# Recognizing an acidic helix and its flanking loops on ThiS

A small, polar surface poses a hard problem for a binder: its carboxylates and amides are already well served by water, and each one that is covered needs a suitable new partner. The site considered here, on the bacterial thiamine biosynthesis protein ThiS, is a glutamate-bearing helix flanked by loops with exposed backbone. The binder is an antibody Fv.

Target sequence: MKVRVLKLGHAAKEVEVGAGTTVEEALQASGIEQDGYSVTVNGVGANLSASTREGDVIALVPKVEGGN

Starting Fv: VH: QVQLVQSGAEVKKPGASVKVSCKASGYSFSDFVISWVRQAPGQGIEWMGWINAEDGDTNYAQKVQGRVTMTTDRSTSTAYMDLRSLRSDDTAVYYCARQIKVRKGDDLVPYGMSVWGQGTTVTVSS VL: DVVMTQSPLSLPVTLGQPASISCRSSQSLVDSEGKNELNWFQQRPGQSPRRLIYKASNRSSGVPDRFSGSGSGTDFTLKISRVEAEDVGFYYCMQDLQEPFTFGGGTKVEIK

This is the structural model for those sequences.
Amino acid sequence: MKVRVLKLGHAAKEVEVGAGTTVEEALQASGIEQDGYSVTVNGVGANLSASTREGDVIALVPKVEGGN
Amino acid sequence: QVQLVQSGAEVKKPGASVKVSCKASGYSFSDFVISWVRQAPGQGIEWMGWINAEDGDTNYAQKVQGRVTMTTDRSTSTAYMDLRSLRSDDTAVYYCARQIKVRKGDDLVPYGMSVWGQGTTVTVSS
Amino acid sequence: DVVMTQSPLSLPVTLGQPASISCRSSQSLVDSEGKNELNWFQQRPGQSPRRLIYKASNRSSGVPDRFSGSGSGTDFTLKISRVEAEDVGFYYCMQDLQEPFTFGGGTKVEIK
């Protein structure tokens, strides 16, 4: 199945993985670094242990470090 | 959810064989690789090889080449590791671990080990 | 084969204090895309190994942020910023750049 990994302004990659691949495993397969970023799947915050589905979009969003 | 459950502990005599099972659930078994590792008492971890659940392709570590056979049963989502001609230094906890297949050019490369079985203790004693 | 050397072999620590574990490989672990193929595992007493870190610095699911990985090429470090009682056990580095996959000899972390 195909899953996309997006890090806006930095990288975008489509990975082909097996059914039951976790978000963490898809991130690892993409090679895109997650440190300093929050993870969403299809626009919703996601647990790294959650299973992915065909056509999912994993987006890396910069963490908010405080209000101004 | 994603789970690997191994068969129970085994006690064997030198020269016997042991077959350890690893039953997978919560994912498409044939889309992944199963690696086998072992850990002797008070020792580090040694990789033994992997099996591709899709096609049965294997790669064995040289130290166990010729004594090990890895197989799968896709109908039961179960991987097996059969170790023959057991010696006392084969006494260890044996683990299965799931690896993903990653496309690198034309190749599918297994790596990761994010999900592990609970381990199977094999004791080889005279 | 890629030889993985860990130090120290035993690391007694005081609760709430930092801990640092070193791993050195006999050859570079940098792949063709510039990524370090180095993993860290934790093995608590009586349990199977659990992956803490992949690709040198990425925390796996459910791993507290007190764990961090760093380094590149041949020299890597696992740090625990504030050791807790549940951190007791063995820690292993592993390379998955090339087969056979090889592990470091392990570091025993214990509370003194």

All structures and effects come from computational prediction, and none is measured. Heavy- and light-chain residues carry the prefixes H: and L:, target residues carry none, and numbering is sequential along each chain. Each variant is made from, and compared with, the working design, the best one so far.

In the starting model, the heavy chain covers the loop from Gly18 to Thr21 and the helix residues Glu25, Gln28 and Ala29. The light chain meets Glu24, Gln28 and the loop from Gly31 to Gln34, and also reaches Lys13 and Leu48.

## 1. H:I100L

H:I100L leaves predicted affinity essentially as it is. In CDR-H3, H:Ile100 rests against Glu25 and Ala29. Leucine, with its branch one carbon farther out, keeps only the Glu25 contact, and L:Asn58 no longer lies against Gln34. These nonpolar contacts appear to tolerate some rearrangement. Isoleucine stays.

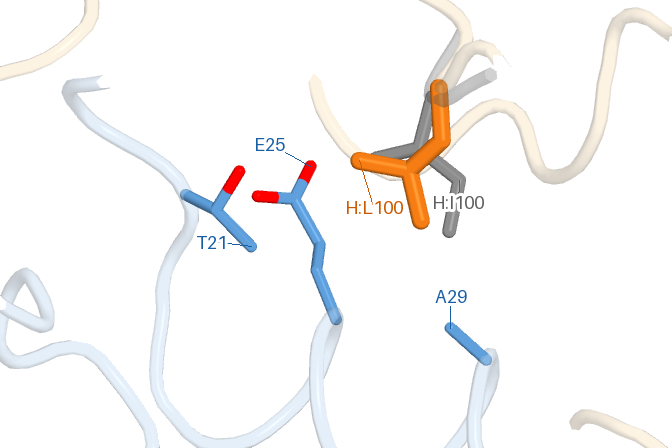
H:I100L beside Thr21, Glu25 and Ala29, with the old side chain gray, the new one orange and target residues blue. Dashes in these pictures mark polar contacts in a single prediction; the description keeps to bonds found in a majority of the models.

## 2. H:R98E

The predicted effect of H:R98E on binding is strongly unfavorable. H:Arg98, at the base of CDR-H3, forms a salt bridge with Glu25 and a hydrogen bond to the Gly20 backbone. Glutamate has no reliable modelled placement, so its contacts cannot be described. It probably both forfeits these interactions and brings negative charge toward Glu25. Arginine is retained.

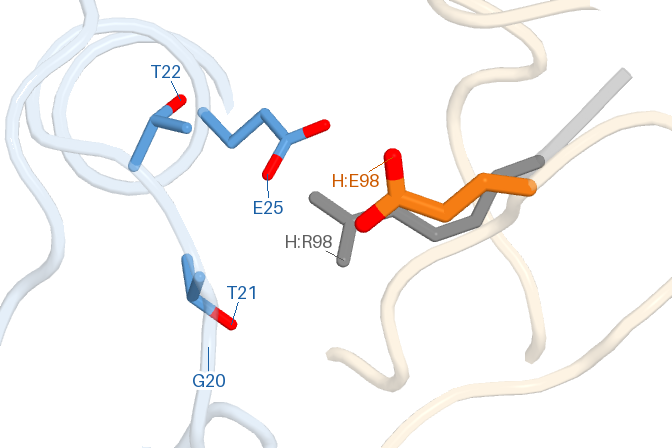
H:R98E with Gly20, Thr21, Thr22 and Glu25.

## 3. H:S114D

Following H:S114D, the complex is predicted to be less stable. The hydroxyl of H:Ser114 in CDR-H3 hydrogen-bonds to Glu25, whereas the variant's arrangement is uncertain. Ionized aspartate cannot donate that bond and would be expected to repel the glutamate, which plausibly explains the decline. Serine remains.

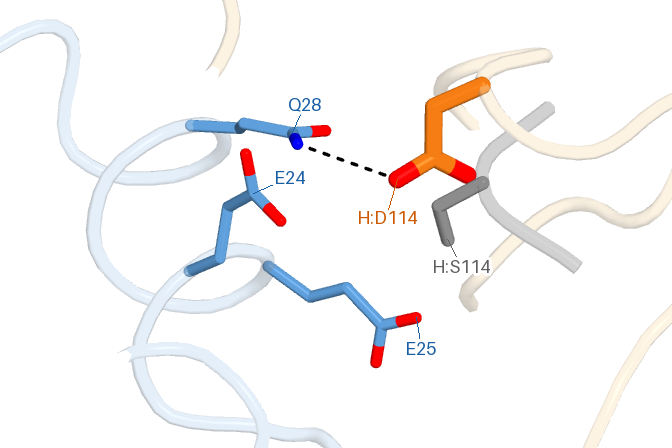
H:S114D with Glu24, Glu25 and Gln28.

## 4. H:S28W

Set against the working design, H:S28W is about equal in predicted binding. H:Ser28 in CDR-H1 lies against Ala19 and shares a backbone-to-backbone hydrogen bond with it. Tryptophan preserves both interactions and adds none. Recognition here seems to rest on the main chain, leaving the large indole little to contribute. The substitution is not adopted.

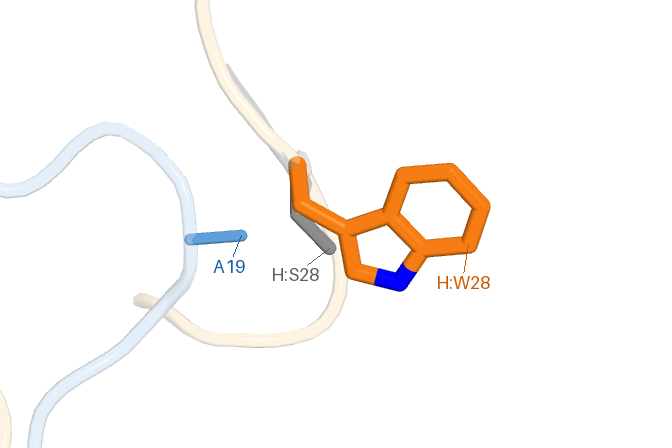
H:S28W next to Ala19.

## 5. L:R59T

L:R59T makes no clear difference to predicted affinity. L:Arg59 in CDR-L2 lies near Lys63, a like charge. Threonine removes that pairing, and its backbone hydrogen-bonds to Gln34. Both changes look helpful, but the lack of a gain suggests that the repulsion is weak or that its relief is offset. The working design is unchanged.

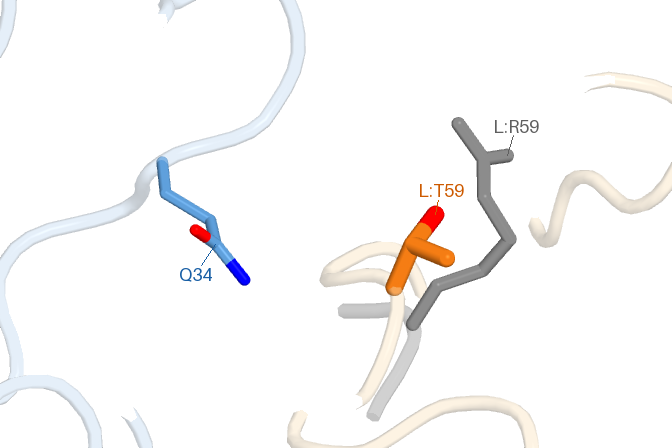
L:R59T next to Gln34.

## 6. L:R59Q

The computed effect of L:R59Q on binding is neutral. Glutamine also removes the positive charge near Lys63, but only brushes Gln34 and Leu48. As with threonine, a neutral polar side chain brings no evident advantage, and it is not carried forward.

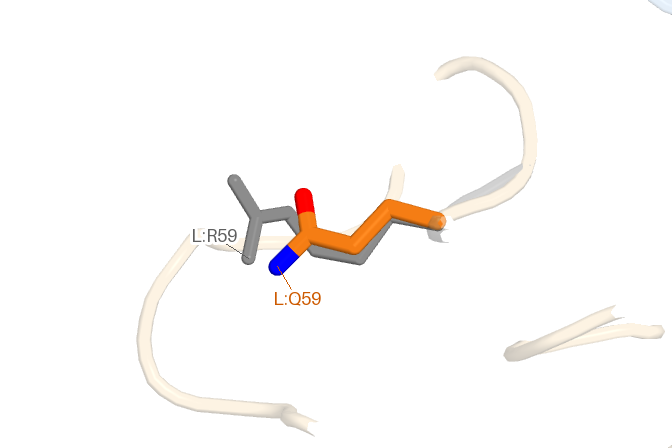
L:R59Q, with no target residue close enough to be drawn.

## 7. H:R98A

With H:R98A, the modelled complex is far less stable. Alanine can supply neither the salt bridge to Glu25 nor the side-chain hydrogen bond to Gly20, and its placement is unreliable. Since it introduces no negative charge, repulsion is not needed to explain a large loss at this position. Both replacements point to the arginine itself as important, and it stays.

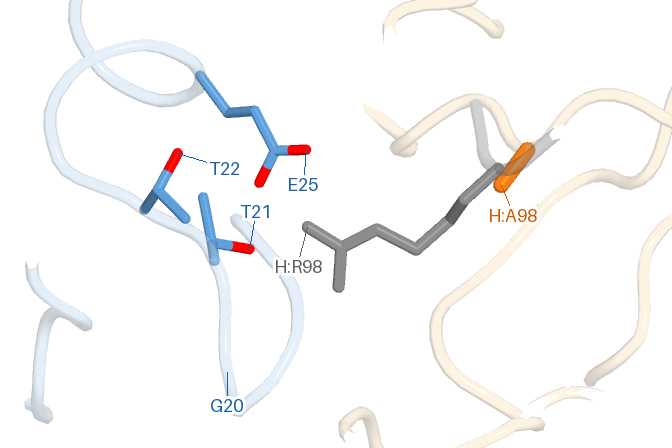
H:R98A with Gly20, Thr21, Thr22 and Glu25.

## 8. H:V102I

The H:V102I variant is indistinguishable from the working design in predicted binding. H:Val102 in CDR-H3 sits against Ala29, while the larger isoleucine only grazes Ala29 and Glu16. Elsewhere, H:Tyr27 loses contact with Gly20, and H:Ser28 loses its contact and hydrogen bond with Ala19. The contacts do not explain why these losses cost so little. Valine is kept.

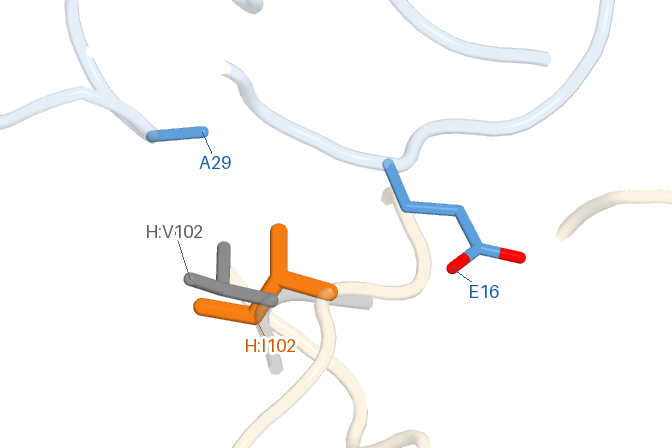
H:V102I with Glu16 and Ala29.

## 9. L:S61A

L:S61A improves predicted affinity. L:Ser61 in CDR-L2 hydrogen-bonds to Glu24 through its backbone and rests against Leu48. Alanine keeps both interactions and adds contact with Ser49. The serine hydroxyl has no hydrogen-bond partner on the target, so a methyl group probably fits beside the leucine at a lower cost in desolvation. This variant becomes the working design.

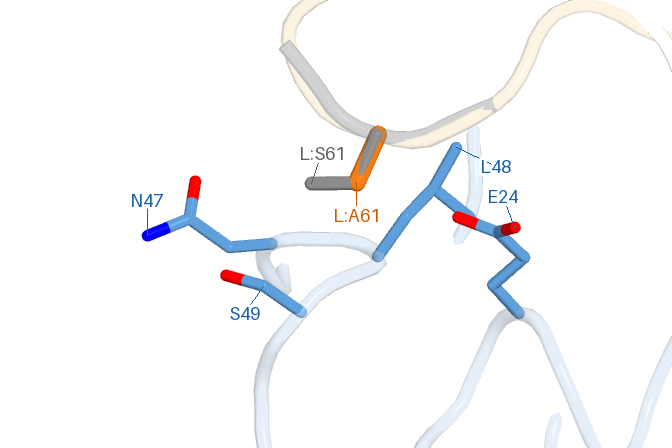
L:S61A with Glu24, Asn47, Leu48 and Ser49.

## 10. H:Y111L

The predicted effect of H:Y111L on binding is favorable. H:Tyr111 in CDR-H3 contacts Gln28 and hydrogen-bonds to its backbone in the starting model, but in the current working design it only skims that residue. Leucine settles against Gln28 more fully. A compact aliphatic group may suit this surface better than a loosely engaged ring. The substitution joins L:S61A.

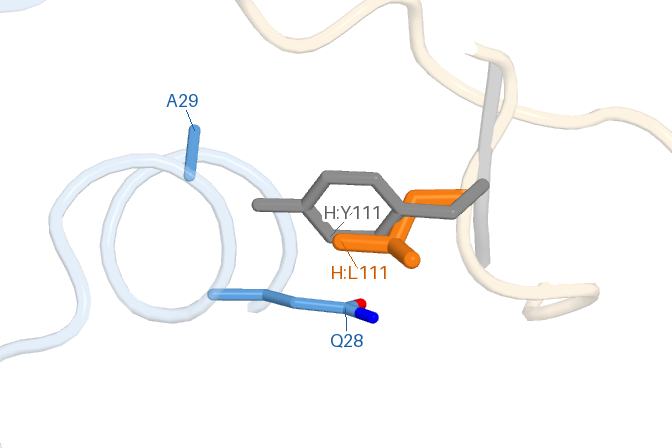
H:Y111L with Gln28 and Ala29.

## 11. L:R59F

Following L:R59F, the complex is predicted to be more stable. By now L:Arg59 has a backbone hydrogen bond to Gln34, though it remains near Lys63. Phenylalanine keeps the bond and removes the like-charge pairing, while L:Lys35 gains a salt bridge to Glu33.

Charge removal alone is an insufficient explanation, since threonine and glutamine gave no gain, albeit in an earlier background. The ring makes no new target contact and may act indirectly, by adjusting the light-chain loops. It enters the working design.

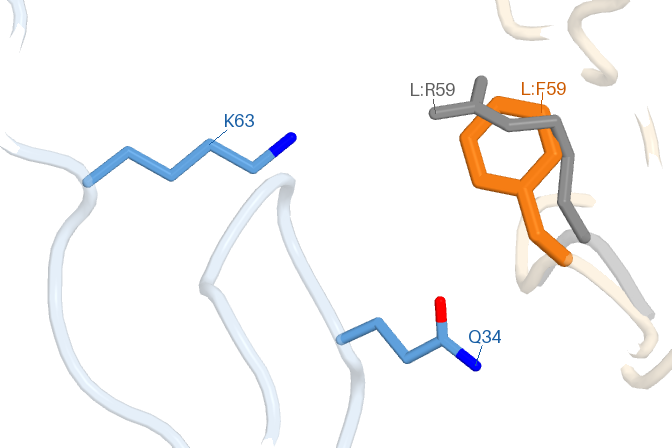
L:R59F with Gln34 and Lys63.

## 12. L:S57K

Compared with the working design, L:S57K is about level in predicted binding. L:Ser57 in CDR-L2 makes only glancing contact with Glu33. Lysine lies along Glu33 and forms salt bridges with it and Asp35. Such ion pairs may barely repay the cost of shedding water and immobilizing a flexible side chain. Serine stays.

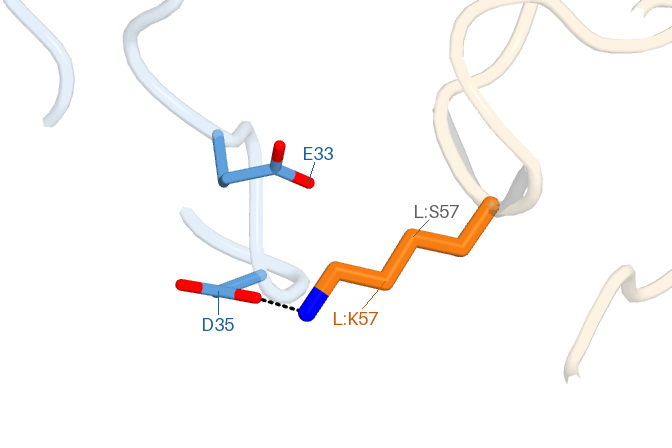
L:S57K with Glu33 and Asp35.

## 13. L:S57Y

L:S57Y leaves predicted affinity much the same. Tyrosine, like serine, has only marginal contact with Glu33. The ring is accommodated but apparently finds no surface to cover, and it is not adopted.

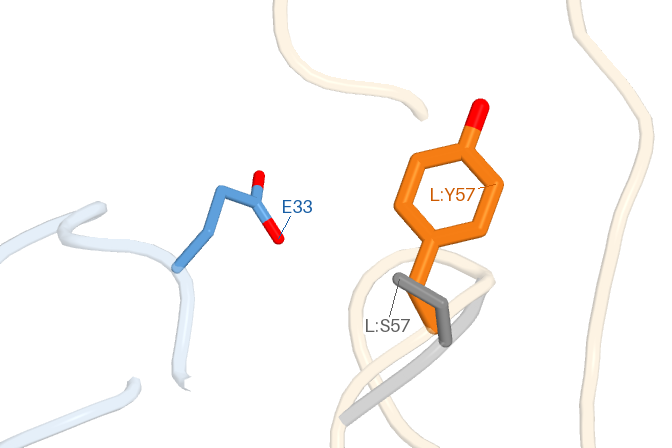
L:S57Y next to Glu33.

## 14. H:E54S

The computed effect of H:E54S on binding is neutral. Neither glutamate nor serine at this CDR-H2 position makes a persistent contact with the target. Removing a negative charge seems to offer little when it lies outside the interface, even opposite an acidic site. Glutamate remains.

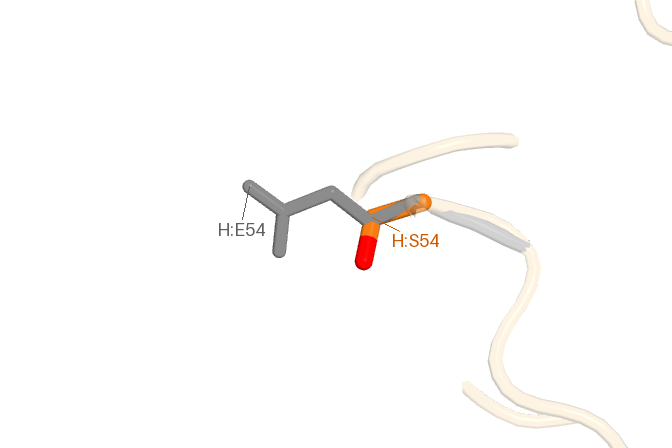
H:E54S, with no target residue near enough to be drawn.

## 15. L:Y54R

With L:Y54R, the predicted complex is much less stable. The framework residue L:Tyr54 lies against Glu24 and Gln28 and hydrogen-bonds to Gln34. Arginine reproduces these contacts without gaining a salt bridge to Glu24. Meanwhile, the bridge from L:Lys35 to Glu33 and the backbone bond from L:Phe59 to Gln34 disappear. The rigid ring may organize the surrounding interface in a way that a flexible cation cannot. Tyrosine is retained.

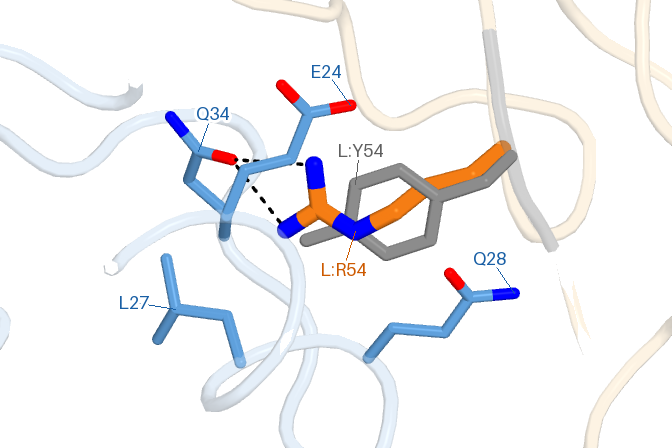
L:Y54R with Glu24, Leu27, Gln28 and Gln34.

## 16. L:S57T

The L:S57T variant matches the working design in predicted binding. Threonine turns serine's faint contact with Glu33 into a hydrogen bond, yet gains nothing overall. Together with lysine and tyrosine, it suggests a tolerant peripheral position where new polar bonds merely replace bonds to water. The working design stands.

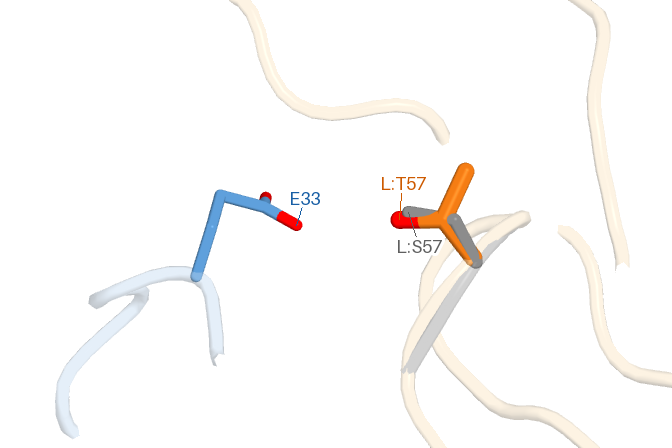
L:S57T next to Glu33.

## 17. H:G112D

H:G112D greatly weakens predicted affinity. H:Gly112 in CDR-H3 only just reaches Gln28. Aspartate presses against that residue and brings a carboxylate close to Glu24 and Glu25. Gln28 gains a hydrogen bond from L:Lys55 but loses the one from L:Arg51, along with its contact with H:Ile100. Repulsion and crowding are both plausible causes, and this variant cannot separate them. Glycine stays.

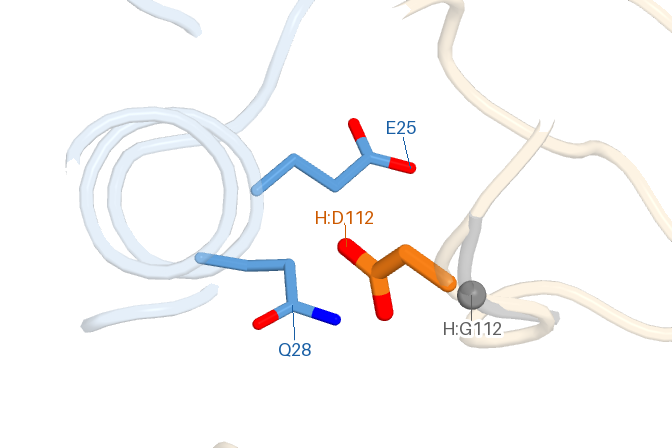
H:G112D with Glu25 and Gln28.

## The final design

The best design overall is H:Y111L/L:R59F/L:S61A. Its interface is modelled with confidence, and its predicted binding is far better than that of the starting Fv. The contact between H:Leu111 and Gln28 is not prominent in the final model, so the explanation for that gain remains tentative.

Final Fv: VH: QVQLVQSGAEVKKPGASVKVSCKASGYSFSDFVISWVRQAPGQGIEWMGWINAEDGDTNYAQKVQGRVTMTTDRSTSTAYMDLRSLRSDDTAVYYCARQIKVRKGDDLVPLGMSVWGQGTTVTVSS VL: DVVMTQSPLSLPVTLGQPASISCRSSQSLVDSEGKNELNWFQQRPGQSPRRLIYKASNFSAGVPDRFSGSGSGTDFTLKISRVEAEDVGFYYCMQDLQEPFTFGGGTKVEIK

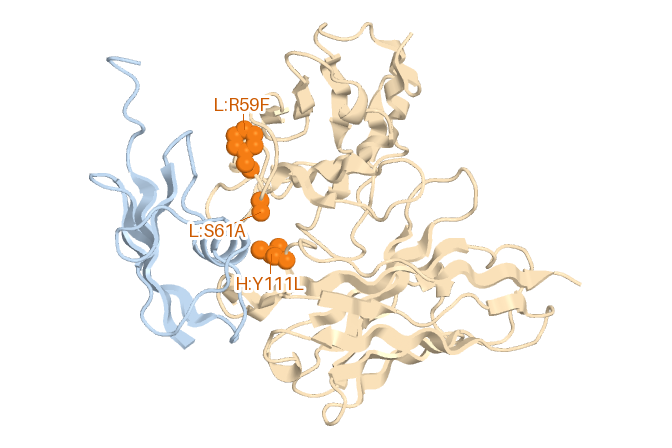
The whole final complex, with the target pale blue, the binder pale orange and the side chains that differ from the start as orange spheres.

## What this target asks of a binder

The predictions favor cations and hydrogen-bond donors placed precisely against the helix glutamates. Glu25 is best served by H:Arg98, which also reaches the Gly20 backbone, and by the hydroxyl of H:Ser114. Glu24 pairs with L:Arg51 and L:Ser60, although neither was varied. Beside them, the aromatic L:Tyr54 spans Glu24, Gln28 and Gln34.

Around this polar core, the predicted gains come from nonpolar side chains: small L:Ala61 against Leu48 and Ser49, aliphatic H:Leu111 near Gln28, and aromatic L:Phe59 near Gln34. Branched aliphatic residues suit H:100 and H:102, with no benefit from the close analogues tried. H:28, H:54 and L:57 accept the substitutions tested without rewarding them, even when new polar bonds form.

The predictions argue against removing H:Arg98, exchanging L:Tyr54 for arginine, or placing carboxylates at H:98, H:112 or H:114, where they would face the acidic helix.